# Reshaping a minibinder against an ABM domain protein

Let's begin with a phenylalanine. It sits in a loop of our target, an ABM domain-containing protein from a Rhodospirillaceae bacterium, and borders a helical surface where leucines mingle with acidic side chains. Against that site stood a helical minibinder of 88 residues.

The target sequence: MTKEVSMLGKLIIKDGKTGLAAPLVSKLLDDVKTQGNAVRYEYFIAGNEVHLFEAYADSDGWERHVDRFLENYADEFLTIFEPNQMFAYGPVSQKLKEKIKDFGFTYFDKLGGV

The starting binder: VEELTEEEAREILRTSRNPLLRRLARLALQIETSSVNMIRVFLRHIAEKMGTPAAREALRALDETAGMPDEEARETIRRIFRFLRDNP

Every structure here was computed, and every verdict on binding is a prediction drawn from a modelled interface, with nothing measured. Each variant was built on the best design so far, the current lead, and compared with it.

## F42R

Carrying F42R, the binder was predicted to hold the target about as well as the starting design did. Its Phe42, in helix 3, had rested against the target's Phe69, Leu70, Ala74 and Leu78. Arginine kept Leu78 and formed a salt bridge with Asp75, while the binder's Arg26 lost its own bridge to that aspartate. Gains and losses may have cancelled, and the lead stayed.

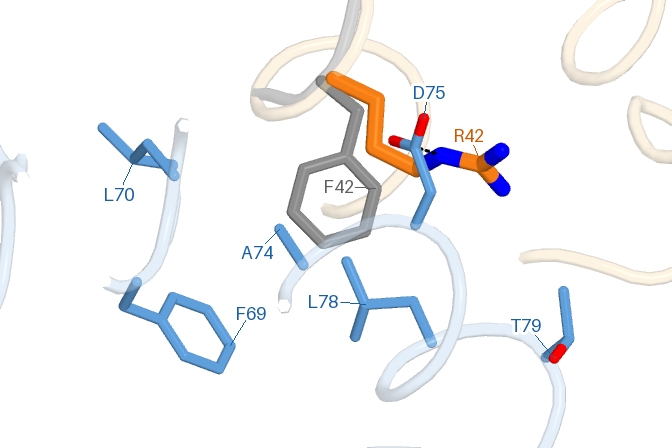
F42R near the target's Leu70, Asp75 and Leu78, with the old side chain gray, the new one orange and target residues blue. Dashes in these pictures mark polar contacts in a single prediction; the discussion ignores those that don't recur across predictions.

## R23I + Q30I + T33S

Next came R23I + Q30I + T33S, and the predicted call was much weaker binding. The binder's Arg23 had paired with the target's Asp75, while Gln30 and Thr33 had hydrogen-bonded to the target's Lys14. Isoleucine can do neither job, but the model found no reliable placement for this binder, so the individual effects stayed hidden.

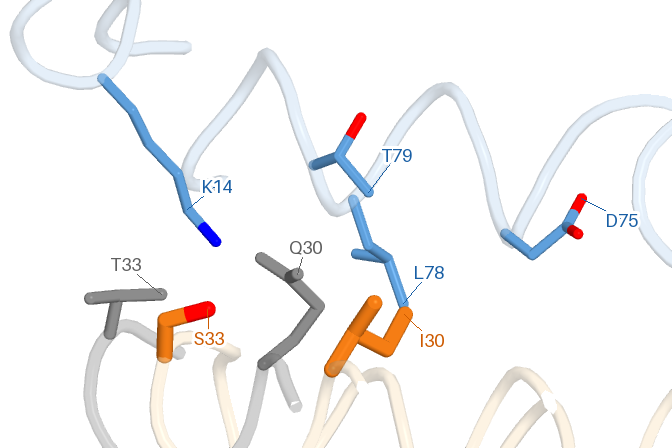
Q30I and T33S beside the target's Lys14, Leu78 and Thr79.

## R23S

With R23S alone, binding dropped sharply, according to the model. From helix 2, arginine had reached both the target's Asp75 and the backbone of Leu70. Serine, short and uncharged, made no lasting contact. This acidic patch appeared to need a long, positive side chain.

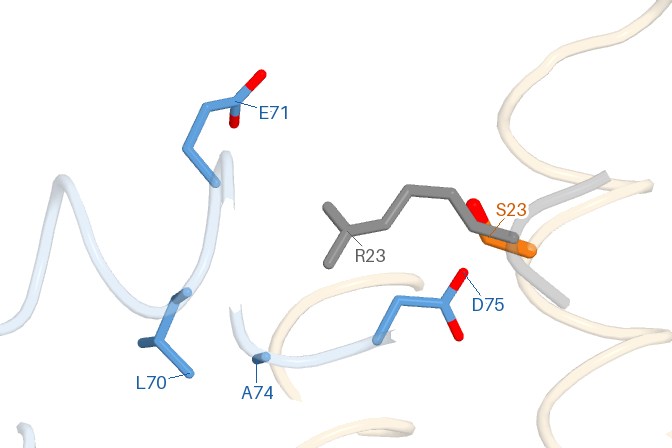
R23S facing the target's Leu70, Glu71 and Asp75.

## M38I

On this prediction, M38I made binding no different, and it was left behind. Methionine in helix 3 had nestled against the target's Leu78, Pro83 and Phe103, and isoleucine touched the same residues. The hydrophobic patch seemed to accept either shape.

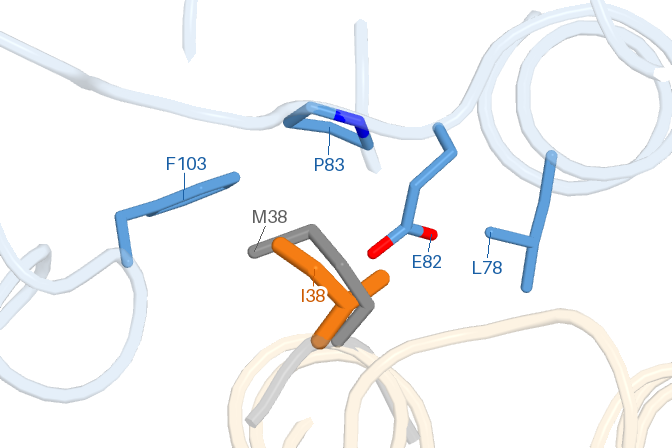
M38I among the target's Leu78, Pro83 and Phe103.

## V41A

Carrying V41A, the binder formed a far stronger predicted interaction, and this became the current lead. Alanine lay against the target's Asp102 and Phe103, just as valine had. Around it, the binder's Asn37 gained a hydrogen bond to the Phe103 backbone and Arg44 settled against the target's Lys101, although Met38 let go of Leu78. My inference is that the smaller side chain let helix 3 sit more snugly against that loop.

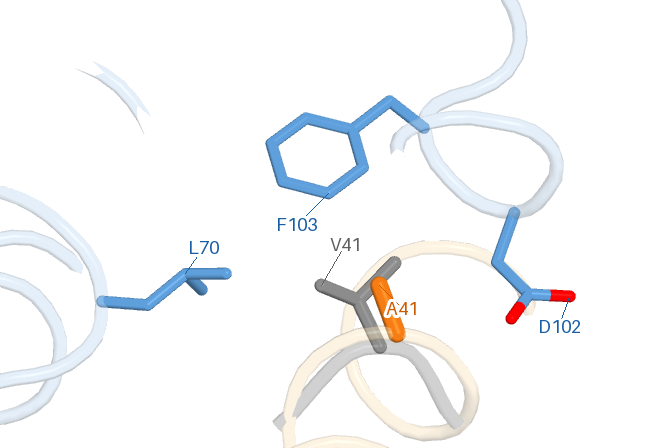
V41A next to the target's Asp102 and Phe103.

## R23Q + S35G + A41V

For R23Q + S35G + A41V, the predicted call was a large loss of binding. Glutamine hydrogen-bonded to the target's Asp75 but could not supply arginine's salt bridge. Glycine, in the binder's loop, kept the backbone bond to the target's Glu82 and lost the one from serine's hydroxyl. Valine undid the previous gain in room at position 41. Any of these could have contributed.

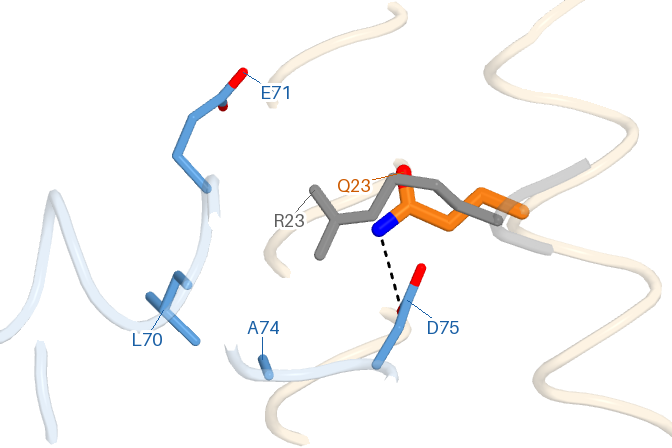
R23Q near the target's Leu70, Glu71 and Asp75.

## S35N + I39V + K49P

With S35N + I39V + K49P, modelled binding fell steeply. Asparagine traded serine's side-chain bond to the target's Glu82 for one to the Pro83 backbone, and valine lost isoleucine's faint touch on Leu78. Proline removed the salt bridge from the binder's Lys49 to the target's Glu71, and may also have strained helix 3, since it lacks a backbone hydrogen to donate. The binder's Arg23 swung from Asp75 to Glu71. No single cause could be separated out.

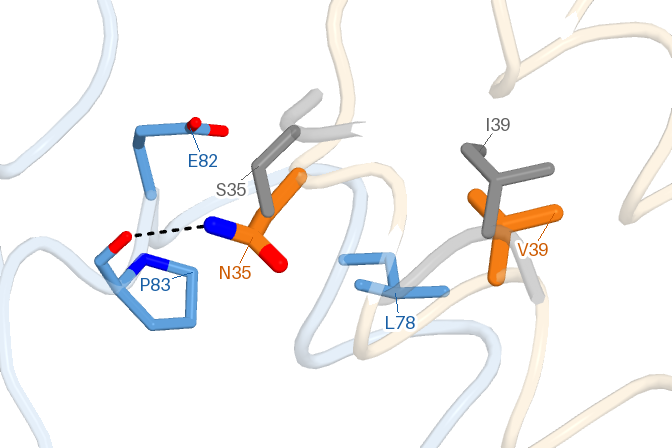
S35N and I39V by the target's Leu78, Glu82 and Pro83.

## Q30S + S35T + N37L + H45R

On this prediction, Q30S + S35T + N37L + H45R made binding much weaker. The old residues had spanned the site: Gln30 at the target's Lys14, Ser35 at Glu82, Asn37 at the backbone of Asp102 and Phe103, and His45 at Leu70. Leucine's side chain cannot replace asparagine's hydrogen bonds, but with no trustworthy model of the complex, that remained only one possible cause.

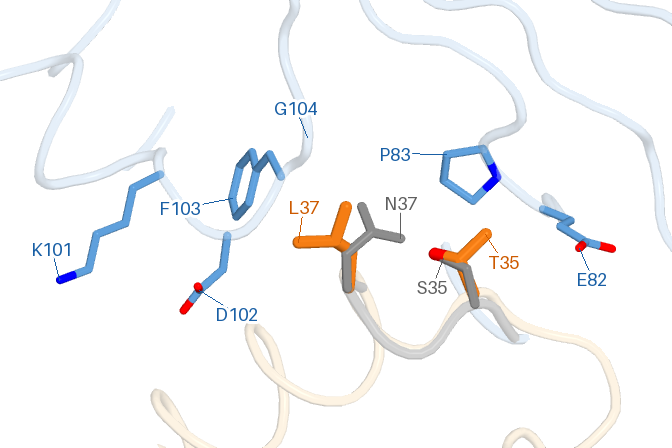
N37L and S35T near the target's Glu82, Asp102 and Phe103.

## S34T

Carrying S34T, the binder matched the current lead in predicted binding and did not replace it. Like serine, threonine at this loop position hydrogen-bonded to the target's Lys14 and touched Leu78. The shared hydroxyl probably explained the tie, and a new salt bridge from the binder's Arg40 to the target's Asp102 brought no evident benefit.

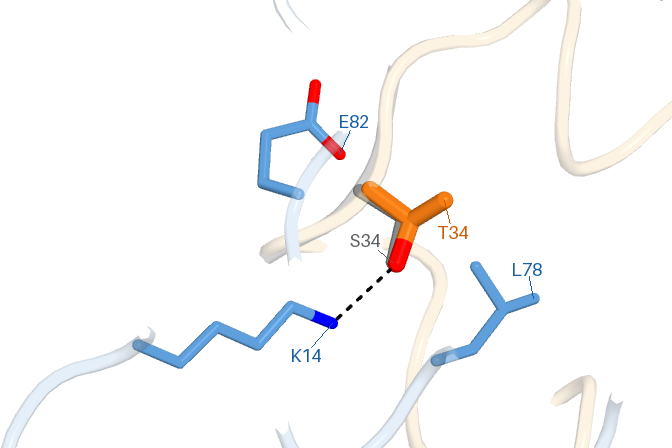
S34T with the target's Lys14, Leu78 and Glu82.

## Q30L + S34T + F42A

For Q30L + S34T + F42A, the predicted call was stronger binding, and all three were carried forward. Leucine gave up glutamine's hydrogen bond to the target's Lys14 but still lay on Leu78 and Thr79, a natural setting for a nonpolar side chain. Thr34 kept the bond to Lys14. Alanine shed nearly all of phenylalanine's packing, while the binder's Arg23 now bridged to the target's Glu71 as well as Asp75.

S34T had been neutral alone, which pointed toward the other mutations or the combination. The ring at position 42, for all its contacts, was apparently dispensable here.

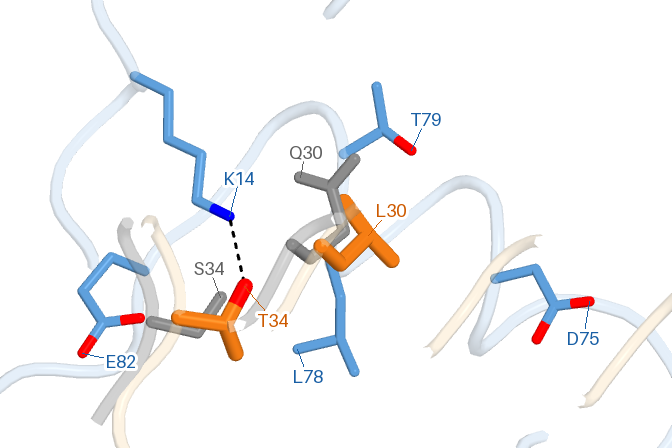
Q30L and S34T beside the target's Lys14, Leu78 and Thr79.

## R23L + R26Q + N37V + A42S

With R23L + R26Q + N37V + A42S, binding dropped heavily in the model, which could not settle on a bound arrangement. The mutations removed the arginines that had paired with the target's Glu71 and Asp75, along with the asparagine that had held the backbone of Asp102 and Phe103. Ala42 had only grazed Leu78. The result fitted the earlier losses at Arg23, without isolating that position.

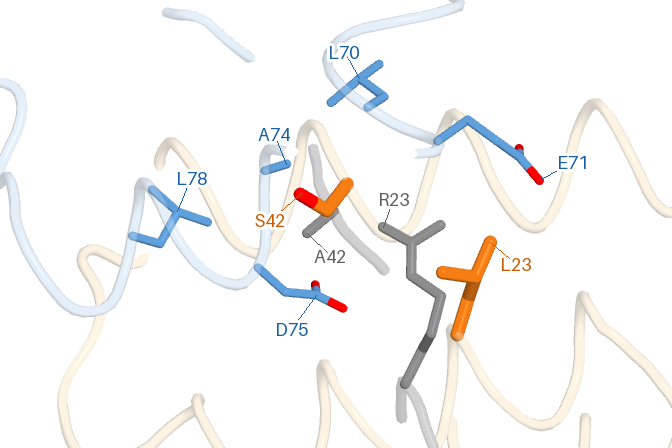
R23L and A42S near the target's Glu71, Asp75 and Leu78.

## A47I

On this prediction, A47I left binding about the same, and the lead stood. Neither alanine nor isoleucine at this spot in helix 3 made steady contact with the target, so the added bulk presumably had little to act on.

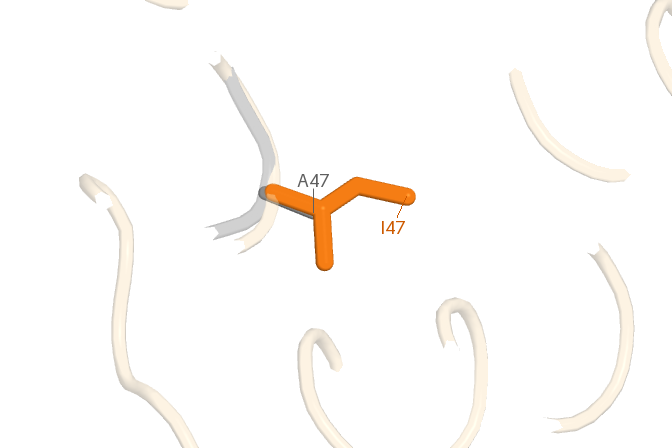
A47I, with no target residue close enough to be drawn.

## A66V

Carrying A66V, the binder again formed a predicted interaction on a par with the current lead's. This loop position stayed clear of the target with either side chain, and the mutation was set aside.

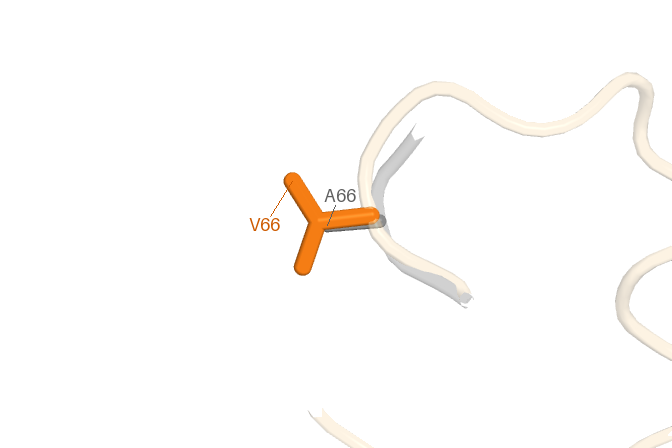
A66V, with no target residue near enough to appear.

## L24V + A47I + K49R + A66V

For L24V + A47I + K49R + A66V, the predicted call was improved binding, making this the current lead. Only position 49 engaged the target, where arginine kept lysine's salt bridge to Glu71. Its broader charged group may have suited the glutamate better, but the contacts did not explain the gain. A47I and A66V had each been neutral, and neither L24V nor K49R was tested alone.

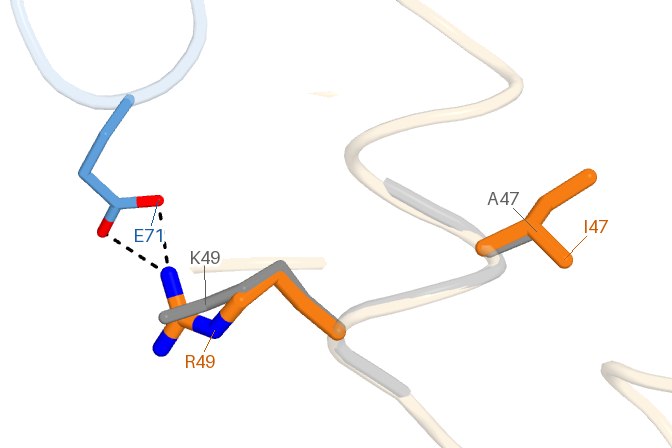
K49R and A47I, with the target's Glu71.

## S35L + M38L + R40K + R49F

With S35L + M38L + R40K + R49F, modelled binding fell a long way, and no dependable complex emerged. Ser35 had bonded to the target's Glu82 and Arg49 to Glu71, so both acids lost polar partners to hydrophobic replacements. The changes to Met38, on the target's hydrophobic patch, and Arg40, against Asp102, were chemically milder but could not be cleared.

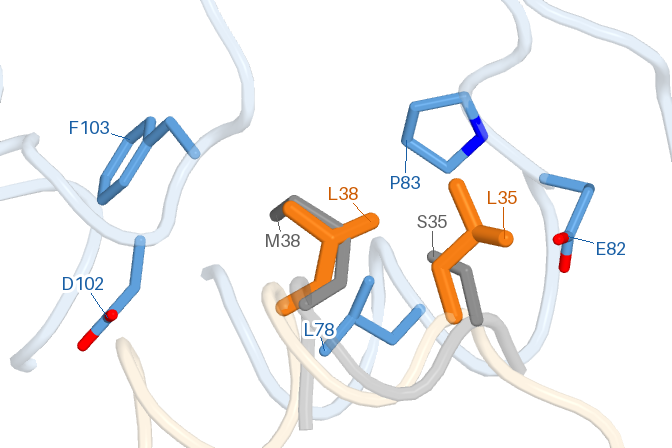
M38L and S35L near the target's Leu78, Glu82, Pro83 and Phe103.

## R49F

On this prediction, R49F alone made binding weaker. Arginine's salt bridge to the target's Glu71 disappeared, and phenylalanine found no stable contact in its place. The loss was smaller than in the preceding variant, suggesting that the other mutations there had added damage.

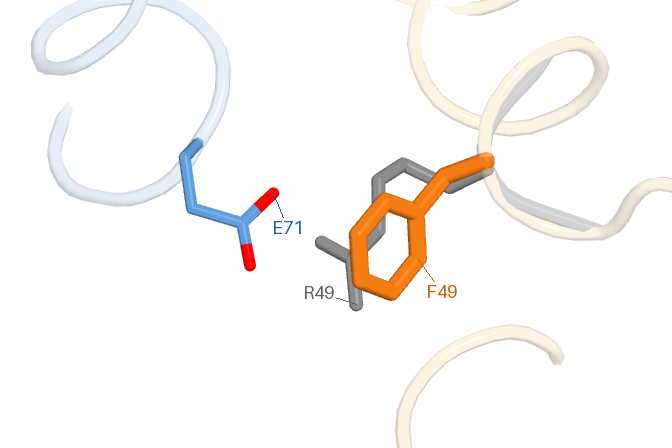
R49F opposite the target's Glu71.

## What the target asks of a binder

The best design carried L24V + Q30L + S34T + V41A + F42A + A47I + K49R + A66V. It was predicted to bind far better than the start, with a confidently modelled interface.

Its sequence: VEELTEEEAREILRTSRNPLLRRVARLALLIETTSVNMIRAALRHIIERMGTPAAREALRALDETVGMPDEEARETIRRIFRFLRDNP

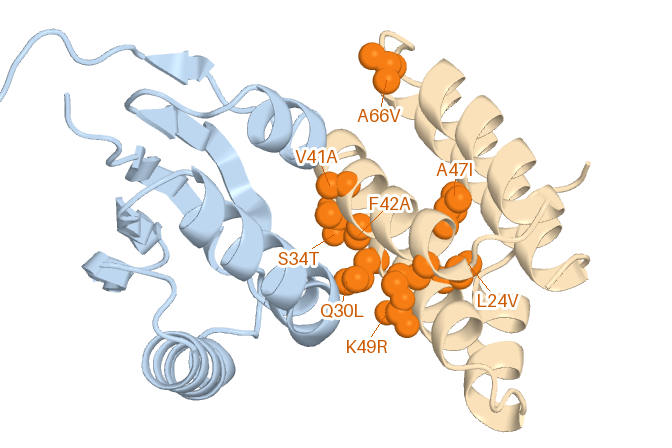
The whole final complex, with the target pale blue, the binder pale orange and the side chains that differ from the start as orange spheres.

So what did the predictions favor? At the target's Glu71 and Asp75, they favored long, positive side chains. The binder's Arg23 and Arg49 had direct support from single mutations, and Arg26 and His45 joined them on that helix.

On the target's Leu78, Thr79, Pro83 and Phe103, they favored moderate hydrophobic residues: leucine at binder position 30, and methionine or isoleucine at 38. Against the Phe103 loop, alanine at 41 gave the clearest single gain, and position 42 could be small too.

Around the edges, the favored design used hydroxyls at 33 and 34 for the target's Lys14, Ser35 for Glu82, Asn37 for the loop backbone and Arg44 for Asp102. Ser35 and Asn37 were only ever replaced alongside other residues, so their importance was less certain. Above all, the predictions argued against removing the positive charge at 23 or 49, and against crowding position 41.